An antibody against a MoaD/ThiS family protein

The surface this antibody covers is made of a strand, a helix and the loops around them. It mixes hydrophobic patches with charged side chains and exposed backbone. The target is a MoaD/ThiS family protein from a Candidatus Bathyarchaeota archaeon, and the binder is an antibody Fv with a heavy and a light chain.

Target sequence: MRVKIRLLGVLRDAGGLKEMIIDAPDGSTVGSIIKQMMADDDAIRKALWDESVNSPIPNALIMLDGVEVNNLQGTKTPTQPNQELVLLSVVHGG

Starting antibody: VH: QVQLQQSGAEVKKPGESLKISCKGSGYVSINFYIGWVRQMPGKGLEWMGIIRVRKSETRYSPSFQGQVTISADKSISTAYMQWSSLKASDTAMYYCARTLVIFDDDTDLKERYLIDIWGQGTMVTVSS VL: DIQMTQSPSTLSASVGDRVTITCRASQSVSDVLAWYQQKPGKAPKLLIYQATNLQSGVPSRFSGSESGTEFTLTISSLQPDDFATYYCQQYYSAPFTFGQGTKLEIK

A model of the two together, with the target as the first chain:
Amino acid sequence: MRVKIRLLGVLRDAGGLKEMIIDAPDGSTVGSIIKQMMADDDAIRKALWDESVNSPIPNALIMLDGVEVNNLQGTKTPTQPNQELVLLSVVHGG
Amino acid sequence: QVQLQQSGAEVKKPGESLKISCKGSGYVSINFYIGWVRQMPGKGLEWMGIIRVRKSETRYSPSFQGQVTISADKSISTAYMQWSSLKASDTAMYYCARTLVIFDDDTDLKERYLIDIWGQGTMVTVSS
Amino acid sequence: DIQMTQSPSTLSASVGDRVTITCRASQSVSDVLAWYQQKPGKAPKLLIYQATNLQSGVPSRFSGSESGTEFTLTISSLQPDDFATYYCQQYYSAPFTFGQGTKLEIK
Repeated sequence: MRVKIRLLGVLRDAGGLKEMIIDAPDGSTVGSIIKQMMADDDAIRKALWDESVNSPIPNALIMLDGVEVNNLQGTKTPTQPNQELVLLSVVHGG
Repeated sequence: QVQLQQSGAEVKKPGESLKISCKGSGYVSINFYIGWVRQMPGKGLEWMGIIRVRKSETRYSPSFQGQVTISADKSISTAYMQWSSLKASDTAMYYCARTLVIFDDDTDLKERYLIDIWGQGTMVTVSS
Repeated sequence: DIQMTQSPSTLSASVGDRVTITCRASQSVSDVLAWYQQKPGKAPKLLIYQATNLQSGVPSRFSGSESGTEFTLTISSLQPDDFATYYCQQYYSAPFTFGQGTKLEIK
């Protein structure tokens, strides 16, 4: 199964890629797909992952085919072939 | 569609070196992982190790640590397995395999490796 | 290391039979188990992942189930193409061990 990820804001700048494709088993969750992306890019992991809650949710708006995952099952939302995840970082000044 | 093409069969003598290859085609995803599996004649399957091709990061089964070297050339989507000094006991079929790395979203970042696409195999025969 | 024990080692059956192959893990592997089919001279093929999920393109006569550390592969009505060796593999914790295999032969 293939899922496309599109990065916006700070995440796009951190990774250097605005779009990427992840291969995963059918029915893989949003959280699993995001973790696969982070395993490939440490800069994205640092910008996205909140170690205290073990989740990307505090630091990013996540949409699956245009629907915010918080209106679904969160990071446990299952994905389907050829869906698109859009990740927009919450940018906070220092 | 992802396909894996392995290098041809090899006949070698004990003490010789060998490097076999596994080339991926049709691969457009960033998570390109190649695992290696040994099958000795008439025996079952043994997981040997894995490489994350894009970063050349390897992990070996303890049984194979120090026995072989797994490497990759990301510019040509190719993984390799190499022996510095072959033994007769290295006689086996060697499969490369596209591996999906799966993270459980409820646990730590623990990697789980599902093999879903296999190369055709490379037969390595080591005899005097 | 997690040991995977398959039974039986060899199974003789006829076309149309229902067959069951069992795989037992030495410790919990959750549902993180795959089944593979290997025909002579050919590479293995993924049949089932996550204990019960059928891989795309695999006939619906194949199914998987789990109970604790015991996993089963079932073929509901055996076809001539199904005579092969079957392997389970846990992919929960490294090293990702395979069962010893079950050879399914024509009776």

Numbering runs sequentially along each chain instead of following an antibody scheme. All structures and binding effects here are computed, and none is measured.

At the start, heavy CDR-H1 lies along the target strand from M20 to D23. Heavy CDR-H2 meets target A39 and D40, while heavy CDR-H3 spreads over target P25 and the helix bearing S32, K35 and Q36, reaching as far as K76. Light Y49 touches target P25 and D26. Each mutant is built on the running best and compared with it.

What happens with heavy V28→D and F103→Y?

Prediction: The predicted effect is positive. Heavy V28 packs against target I21, whereas the aspartate forms a salt bridge with target R2, which loses its hydrogen bond to the heavy G26 backbone. Heavy Y103 keeps the phenylalanine's backbone hydrogen bond to target S32 and its packing against K35, Q36 and A39. The new charge pair is a plausible cause, though neither mutation is tested alone. Both carry forward.

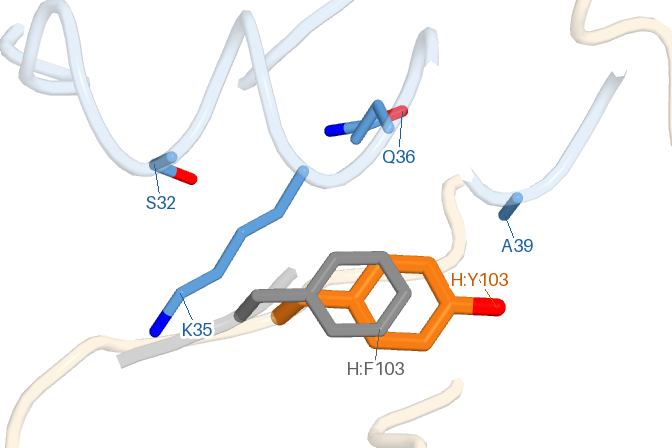
Heavy F103→Y beside target S32, K35, Q36 and A39, with the old side chain gray, the new one orange and target residues blue. Dashes in these pictures mark polar contacts in a single prediction; the text follows the consensus of the predictions, so the two can differ.

How do heavy N31→Q and T107→P fare?

Prediction: Predicted affinity is much lower. Heavy N31 packs against target I22 and D23 and hydrogen bonds to the D23 backbone and to Q36, linking strand and helix. Heavy T107 has no lasting contact. The mutant cannot be placed reliably, so either a longer amide or a proline stiffening the loop could be responsible.

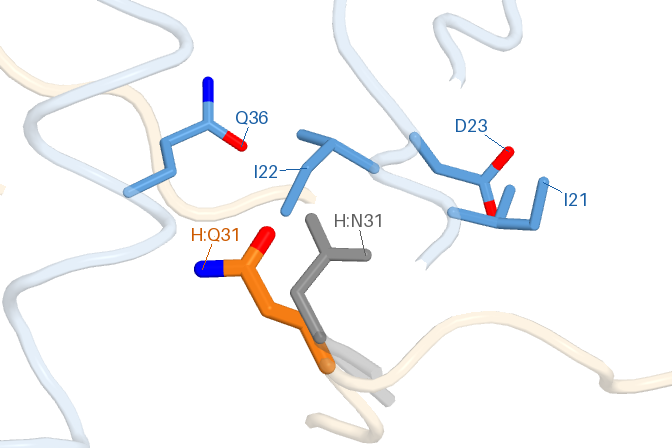
Heavy N31→Q with target I21, I22, D23 and Q36.

What about heavy S29→N with R98→P?

Prediction: This pair is predicted to impair binding severely. In the running best, heavy S29 lies against the target strand and hydrogen bonds to D23, and heavy R98 forms a salt bridge with that same aspartate. No dependable model of the complex emerges, but proline cannot supply the charge, and asparagine may crowd the strand.

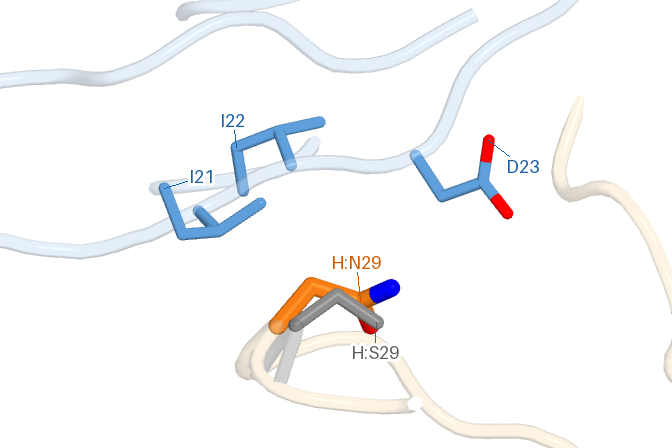
Heavy S29→N with target I21, I22 and D23.

Do heavy N31→Q, I102→H and D105→E help or hurt?

Prediction: The predicted effect is strongly negative. Besides altering heavy N31, this replaces heavy I102, which rests on target P25, and lengthens heavy D105, the salt bridge partner of target K76. The mutant's placement is uncertain, so the loss cannot be traced to one contact.

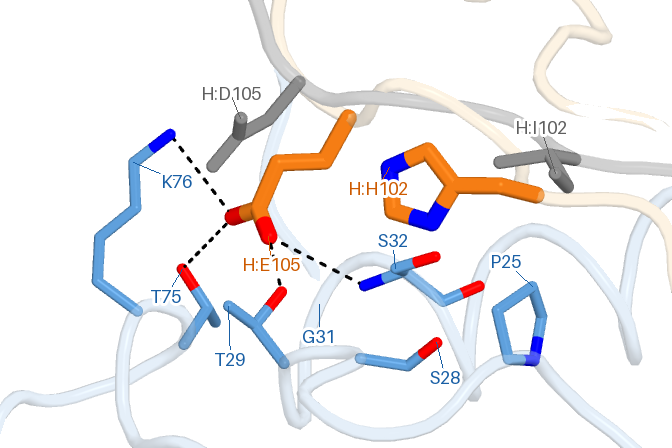
Heavy D105→E and I102→H near target P25, T29, S32 and K76.

What follows from heavy D28→I and N31→S?

Prediction: Predicted affinity falls a long way. Heavy I28 gives up the salt bridge with target R2 and finds no stable replacement, although heavy Y27 now contacts that arginine. Heavy S31 only packs against target Q36, losing the asparagine's hydrogen bonds. Serine seems too short to span strand and helix, but both losses may matter.

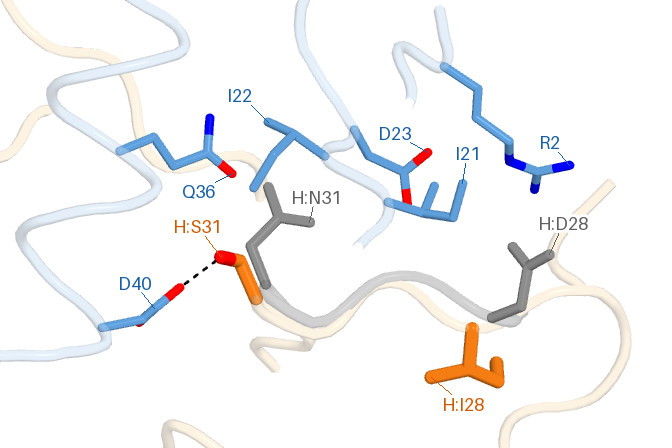
Heavy N31→S and D28→I with target R2, I22, D23 and Q36.

How does the antibody take heavy S29→T, N31→L and L109→F?

Prediction: Binding is predicted to be far weaker, and the model settles on no clear arrangement. Leucine resembles heavy N31 in size but cannot make its side-chain hydrogen bonds. Threonine adds a methyl group where heavy S29 meets the target strand, and heavy L109 has no consistent contact in the running best.

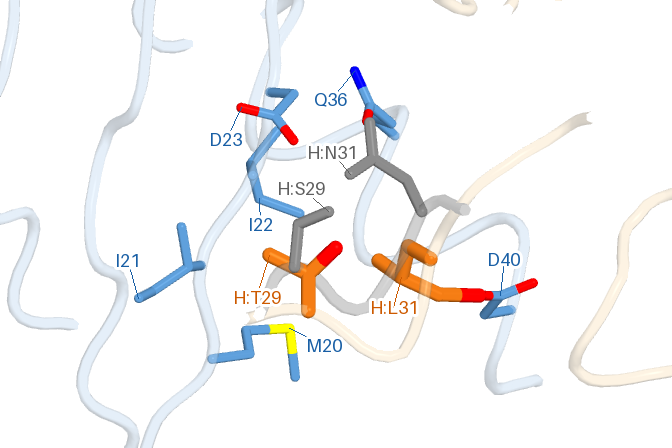
Heavy N31→L and S29→T with target I21, I22, D23 and Q36.

And heavy D28→L, R52→V and I102→N?

Prediction: These are predicted to impair binding greatly. There is no trustworthy structure to inspect, but the chemistry removes the charges that pair heavy D28 with target R2 and heavy R52 with target D40. It also puts a polar amide where heavy I102 packs on target P25.

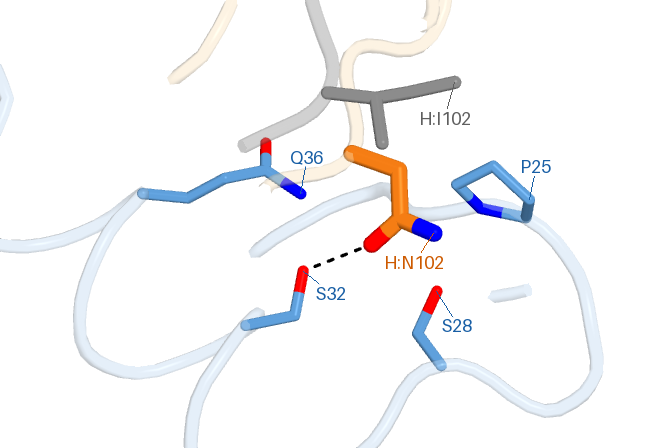
Heavy I102→N with target P25, S28, S32 and Q36.

What do heavy F32→L, I102→H and D105→E do together?

Prediction: They are predicted to improve binding. Heavy E105 keeps the salt bridge with target K76, adds hydrogen bonds to T29 and T75 and a backbone hydrogen bond to K35, and packs against G31, T75 and K76. Heavy H102 only grazes target P25, S28 and S32, and heavy position 32 makes no regular contact before or after. Elsewhere, heavy D108 pairs with target K35, and heavy R52 trades packing on target D40 for a hydrogen bond to Q36.

All three carry forward. Heavy I102→H and D105→E did badly alongside N31→Q, which casts suspicion on that glutamine, although F32→L also separates the two mutants.

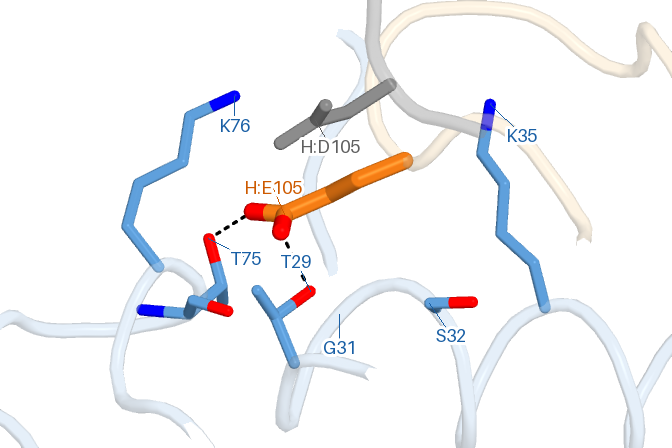
Heavy D105→E with target T29, G31, K35, T75 and K76.

What is the effect of heavy N31→Q with light Q55→K?

Prediction: The predicted effect is large and negative. Heavy Q31 leaves target I22 and D23 and hydrogen bonds to Q36 and D40 instead, while heavy R52 shifts from target Q36 to A39. Light position 55 has no persistent contact as either residue. The longer amide appears to favor the helix side at the cost of its hold on the strand.

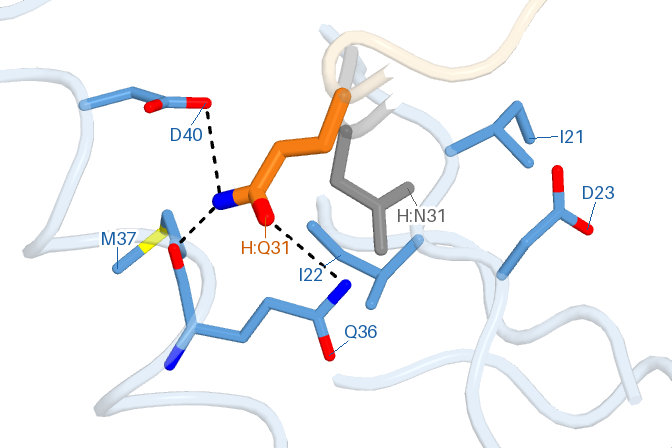
Heavy N31→Q with target I22, D23, Q36 and D40.

Where do heavy I30→V, L100→K and D104→W lead?

Prediction: Predicted affinity drops sharply, with no reliable binding geometry. Heavy I30 packs against target M20, I22 and D40, and valine offers less surface for that. Lysine brings a charge to where heavy L100 covers target D23, A24 and P25. Tryptophan adds bulk at heavy D104, which just brushes target K35. Any of these could contribute.

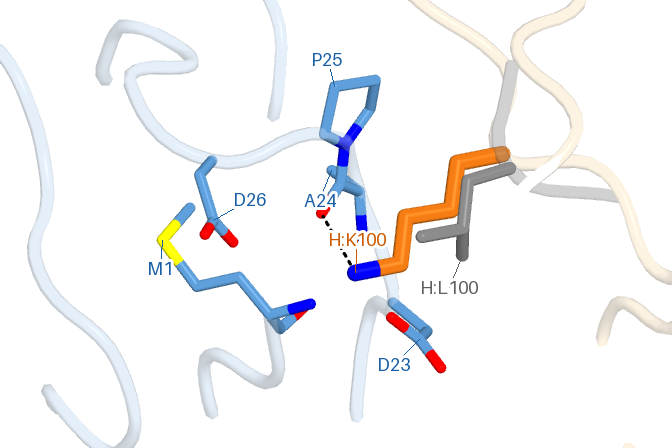
Heavy L100→K with target D23, A24, P25 and D26.

How about heavy S29→R, D104→N and D108→Y?

Prediction: The combination is predicted to impair binding heavily, and its position on the target is unresolved. Arginine could in principle pair with target D23, but it may not fit where the small heavy S29 sits. The other mutations remove negative charge near target K35, including its salt bridge partner, heavy D108.

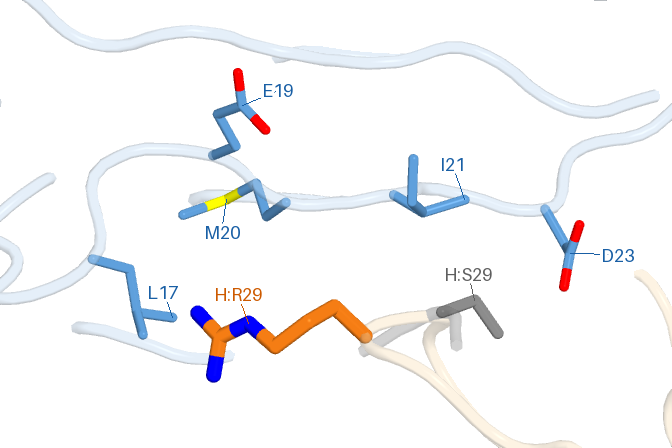
Heavy S29→R, laid onto the earlier design's pose, with target M20, I21 and D23.

What comes of heavy I30→F, Y103→K and D108→Y?

Prediction: Predicted affinity is far lower. Heavy F30 keeps the isoleucine's contacts and also reaches target L17 and M37, but heavy S29 loses its packing on target I21 and D23, and heavy N31 its packing on Q36. Heavy K103 touches the same residues as the tyrosine, while heavy Y108 loses the salt bridge with target K35. The ring may displace its neighbors, and swapping a negative charge for a positive one near target K35 may cost more.

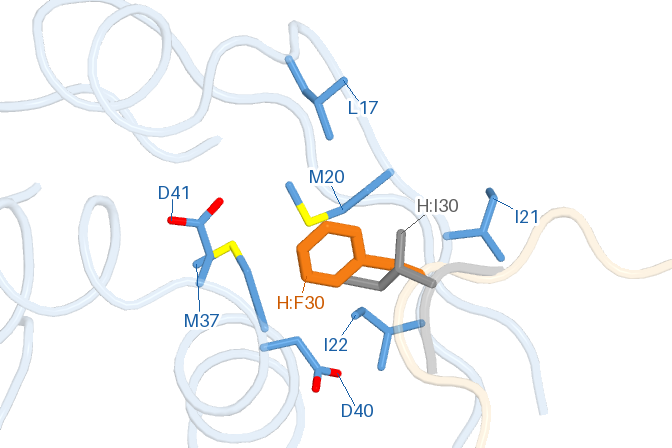
Heavy I30→F with target L17, M20, I22, M37 and D40.

How do heavy N31→Q and T107→P behave on the present running best?

Prediction: Once again the predicted effect is strongly negative, and no convincing complex forms. Heavy N31 still links target D23 and Q36 in the running best, and heavy T107 still lacks a firm contact. The mutations adopted since this pair first appeared do not compensate for it.

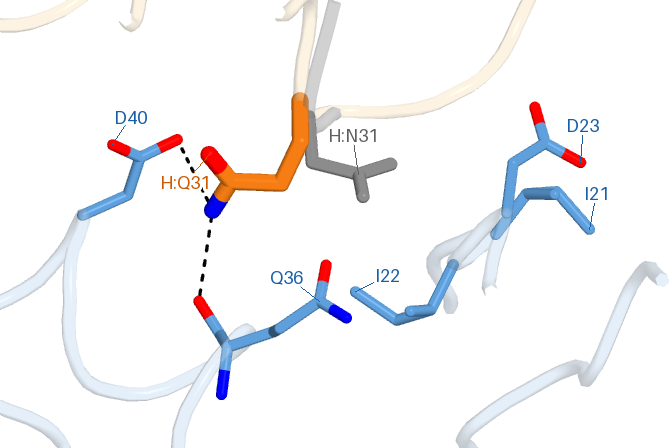
Heavy N31→Q with target I22, D23, Q36 and D40.

What changes with heavy V101→H, E105→N and D106→W?

Prediction: Binding is predicted to suffer badly. Heavy E105 and D106 both form salt bridges with target K76, and neither replacement is charged. Heavy V101 bonds to target Q36 through its backbone, which a bulkier histidine might shift. With the mutant's placement in doubt, these remain inferences.

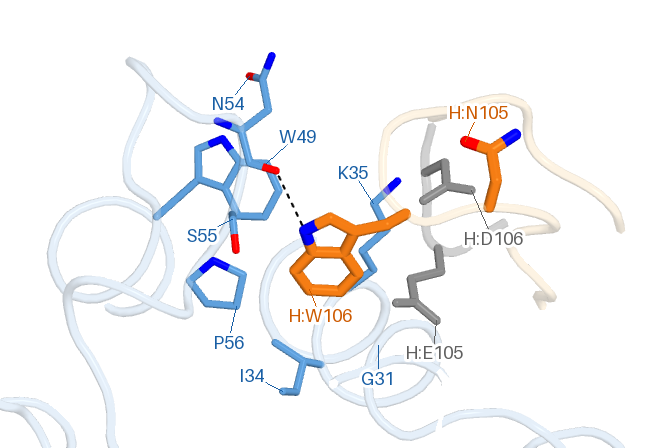
Heavy D106→W and E105→N near target G31, K35, W49 and N54.

What results from heavy S56→G, E105→D and L109→I?

Prediction: Predicted affinity is higher. Back as aspartate, heavy 105 keeps the hydrogen bond to target T29, the packing on G31 and the salt bridge with K76. It packs on target T29 and lets go of T75, and its backbone hydrogen bond to target K35 passes to heavy D104. Heavy positions 56 and 109 have no sustained contact either way, so the contacts do not clearly explain the gain. All three carry forward.

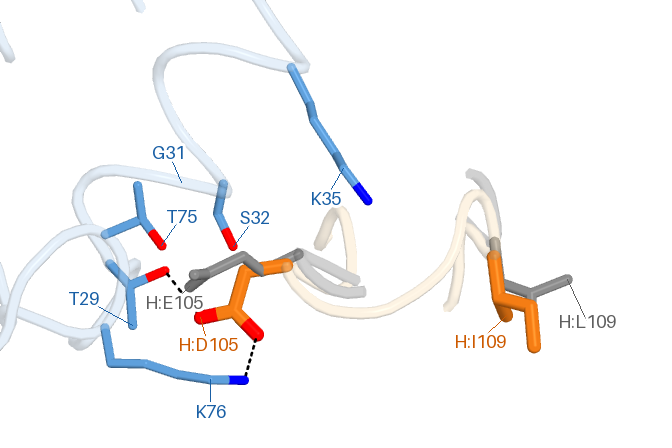
Heavy E105→D and L109→I with target T29, G31, K35, T75 and K76.

What if heavy N31→Q, G56→S and D105→E are combined?

Prediction: The predicted effect is very negative. Heavy E105 regains target T75, and heavy S56 makes no stable contact. Heavy Q31 again abandons target I22 and D23 for Q36 and D40, and heavy S29 loses its hydrogen bond to D23. Since heavy S56 and E105 both belonged to an earlier running best, the glutamine is the likeliest cause.

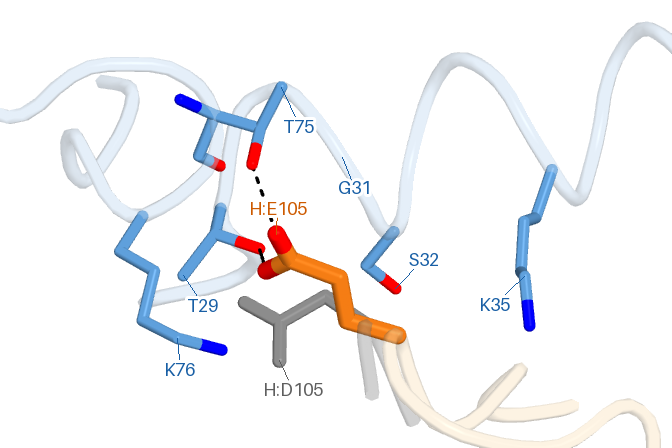
Heavy D105→E with target T29, G31, K35, T75 and K76.

How does heavy D105→G work out with light Y49→R?

Prediction: They are predicted to impair binding substantially. Heavy G105 loses target T29, G31 and K76 and only skims K35. Light R49 replaces the tyrosine's hydrogen bond to target D26 with a salt bridge, and heavy H102 packs more closely on target P25, S28 and S32. These gains apparently cannot offset the missing acid, though the arginine may have a cost of its own.

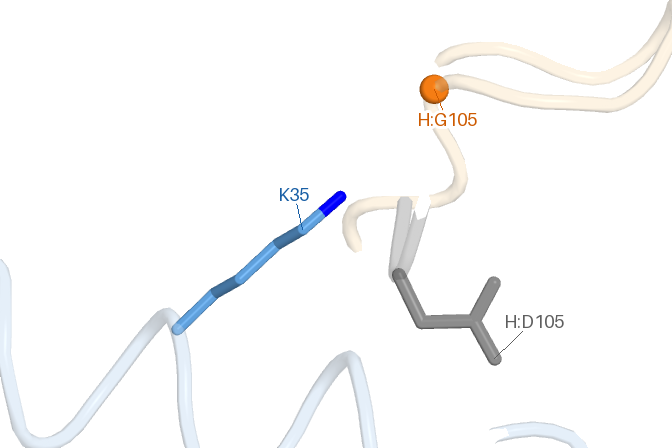
Heavy D105→G near target K35, with the old binder laid onto the new pose.

What do heavy N31→Q, V101→I and D105→E bring?

Prediction: Predicted affinity is again much lower, with no well-defined complex. Isoleucine slightly enlarges heavy V101, whose backbone bonds to target Q36, and glutamate at heavy 105 has already proved able to reach target K76 in the models. Suspicion falls mainly on replacing heavy N31.

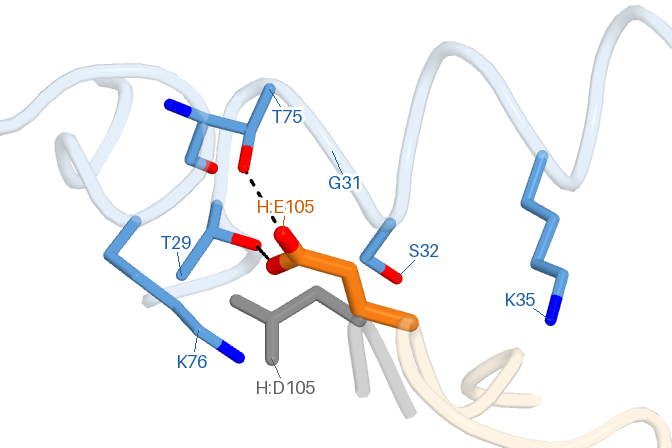
Heavy D105→E with target T29, G31, S32, K35, T75 and K76.

The best design overall is the one produced by heavy S56→G, E105→D and L109→I. Relative to the start it carries heavy V28→D, F32→L, S56→G, I102→H, F103→Y and L109→I. Its predicted binding is far better than the starting antibody's, and confidence in the modelled interface is moderate.

Final antibody: VH: QVQLQQSGAEVKKPGESLKISCKGSGYDSINLYIGWVRQMPGKGLEWMGIIRVRKGETRYSPSFQGQVTISADKSISTAYMQWSSLKASDTAMYYCARTLVHYDDDTDIKERYLIDIWGQGTMVTVSS VL: DIQMTQSPSTLSASVGDRVTITCRASQSVSDVLAWYQQKPGKAPKLLIYQATNLQSGVPSRFSGSESGTEFTLTISSLQPDDFATYYCQQYYSAPFTFGQGTKLEIK

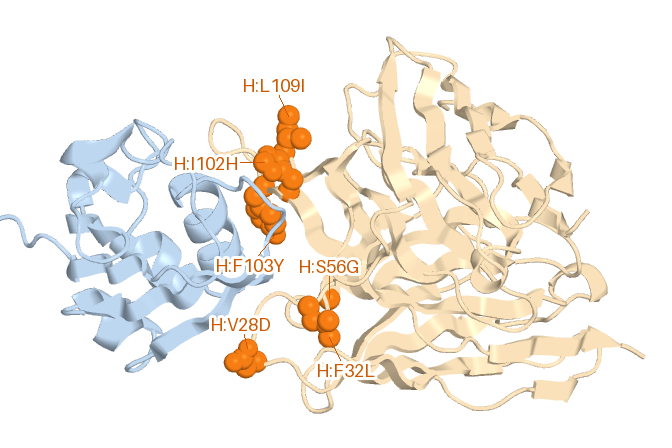
The whole final complex, with the target pale blue, the binder pale orange and side chains that differ from the start as orange spheres.

Along the target strand, the predictions favor a close fit: an acid at heavy 28 facing R2, a small serine at heavy 29 and an arginine at heavy 98 holding D23, and isoleucine at heavy 30 against M20 and I22. The most consistent signal is for asparagine at heavy 31, bridging target D23 and Q36. Every mutant with glutamine, serine or leucine there does much worse, though each carries other mutations too.

Around the helix and loops, they favor an aromatic ring at heavy 103 over target K35, Q36 and A39, leucine at heavy 100 against P25, and arginine at heavy 52 beside Q36 and D40. Acids at heavy 105, 106 and 108 suit target K76 and K35, with either aspartate or glutamate workable at 105. On this evidence, avoid stripping those charges, putting proline into heavy CDR-H3 or enlarging heavy 29 to 31, even when a larger side chain touches more of the target.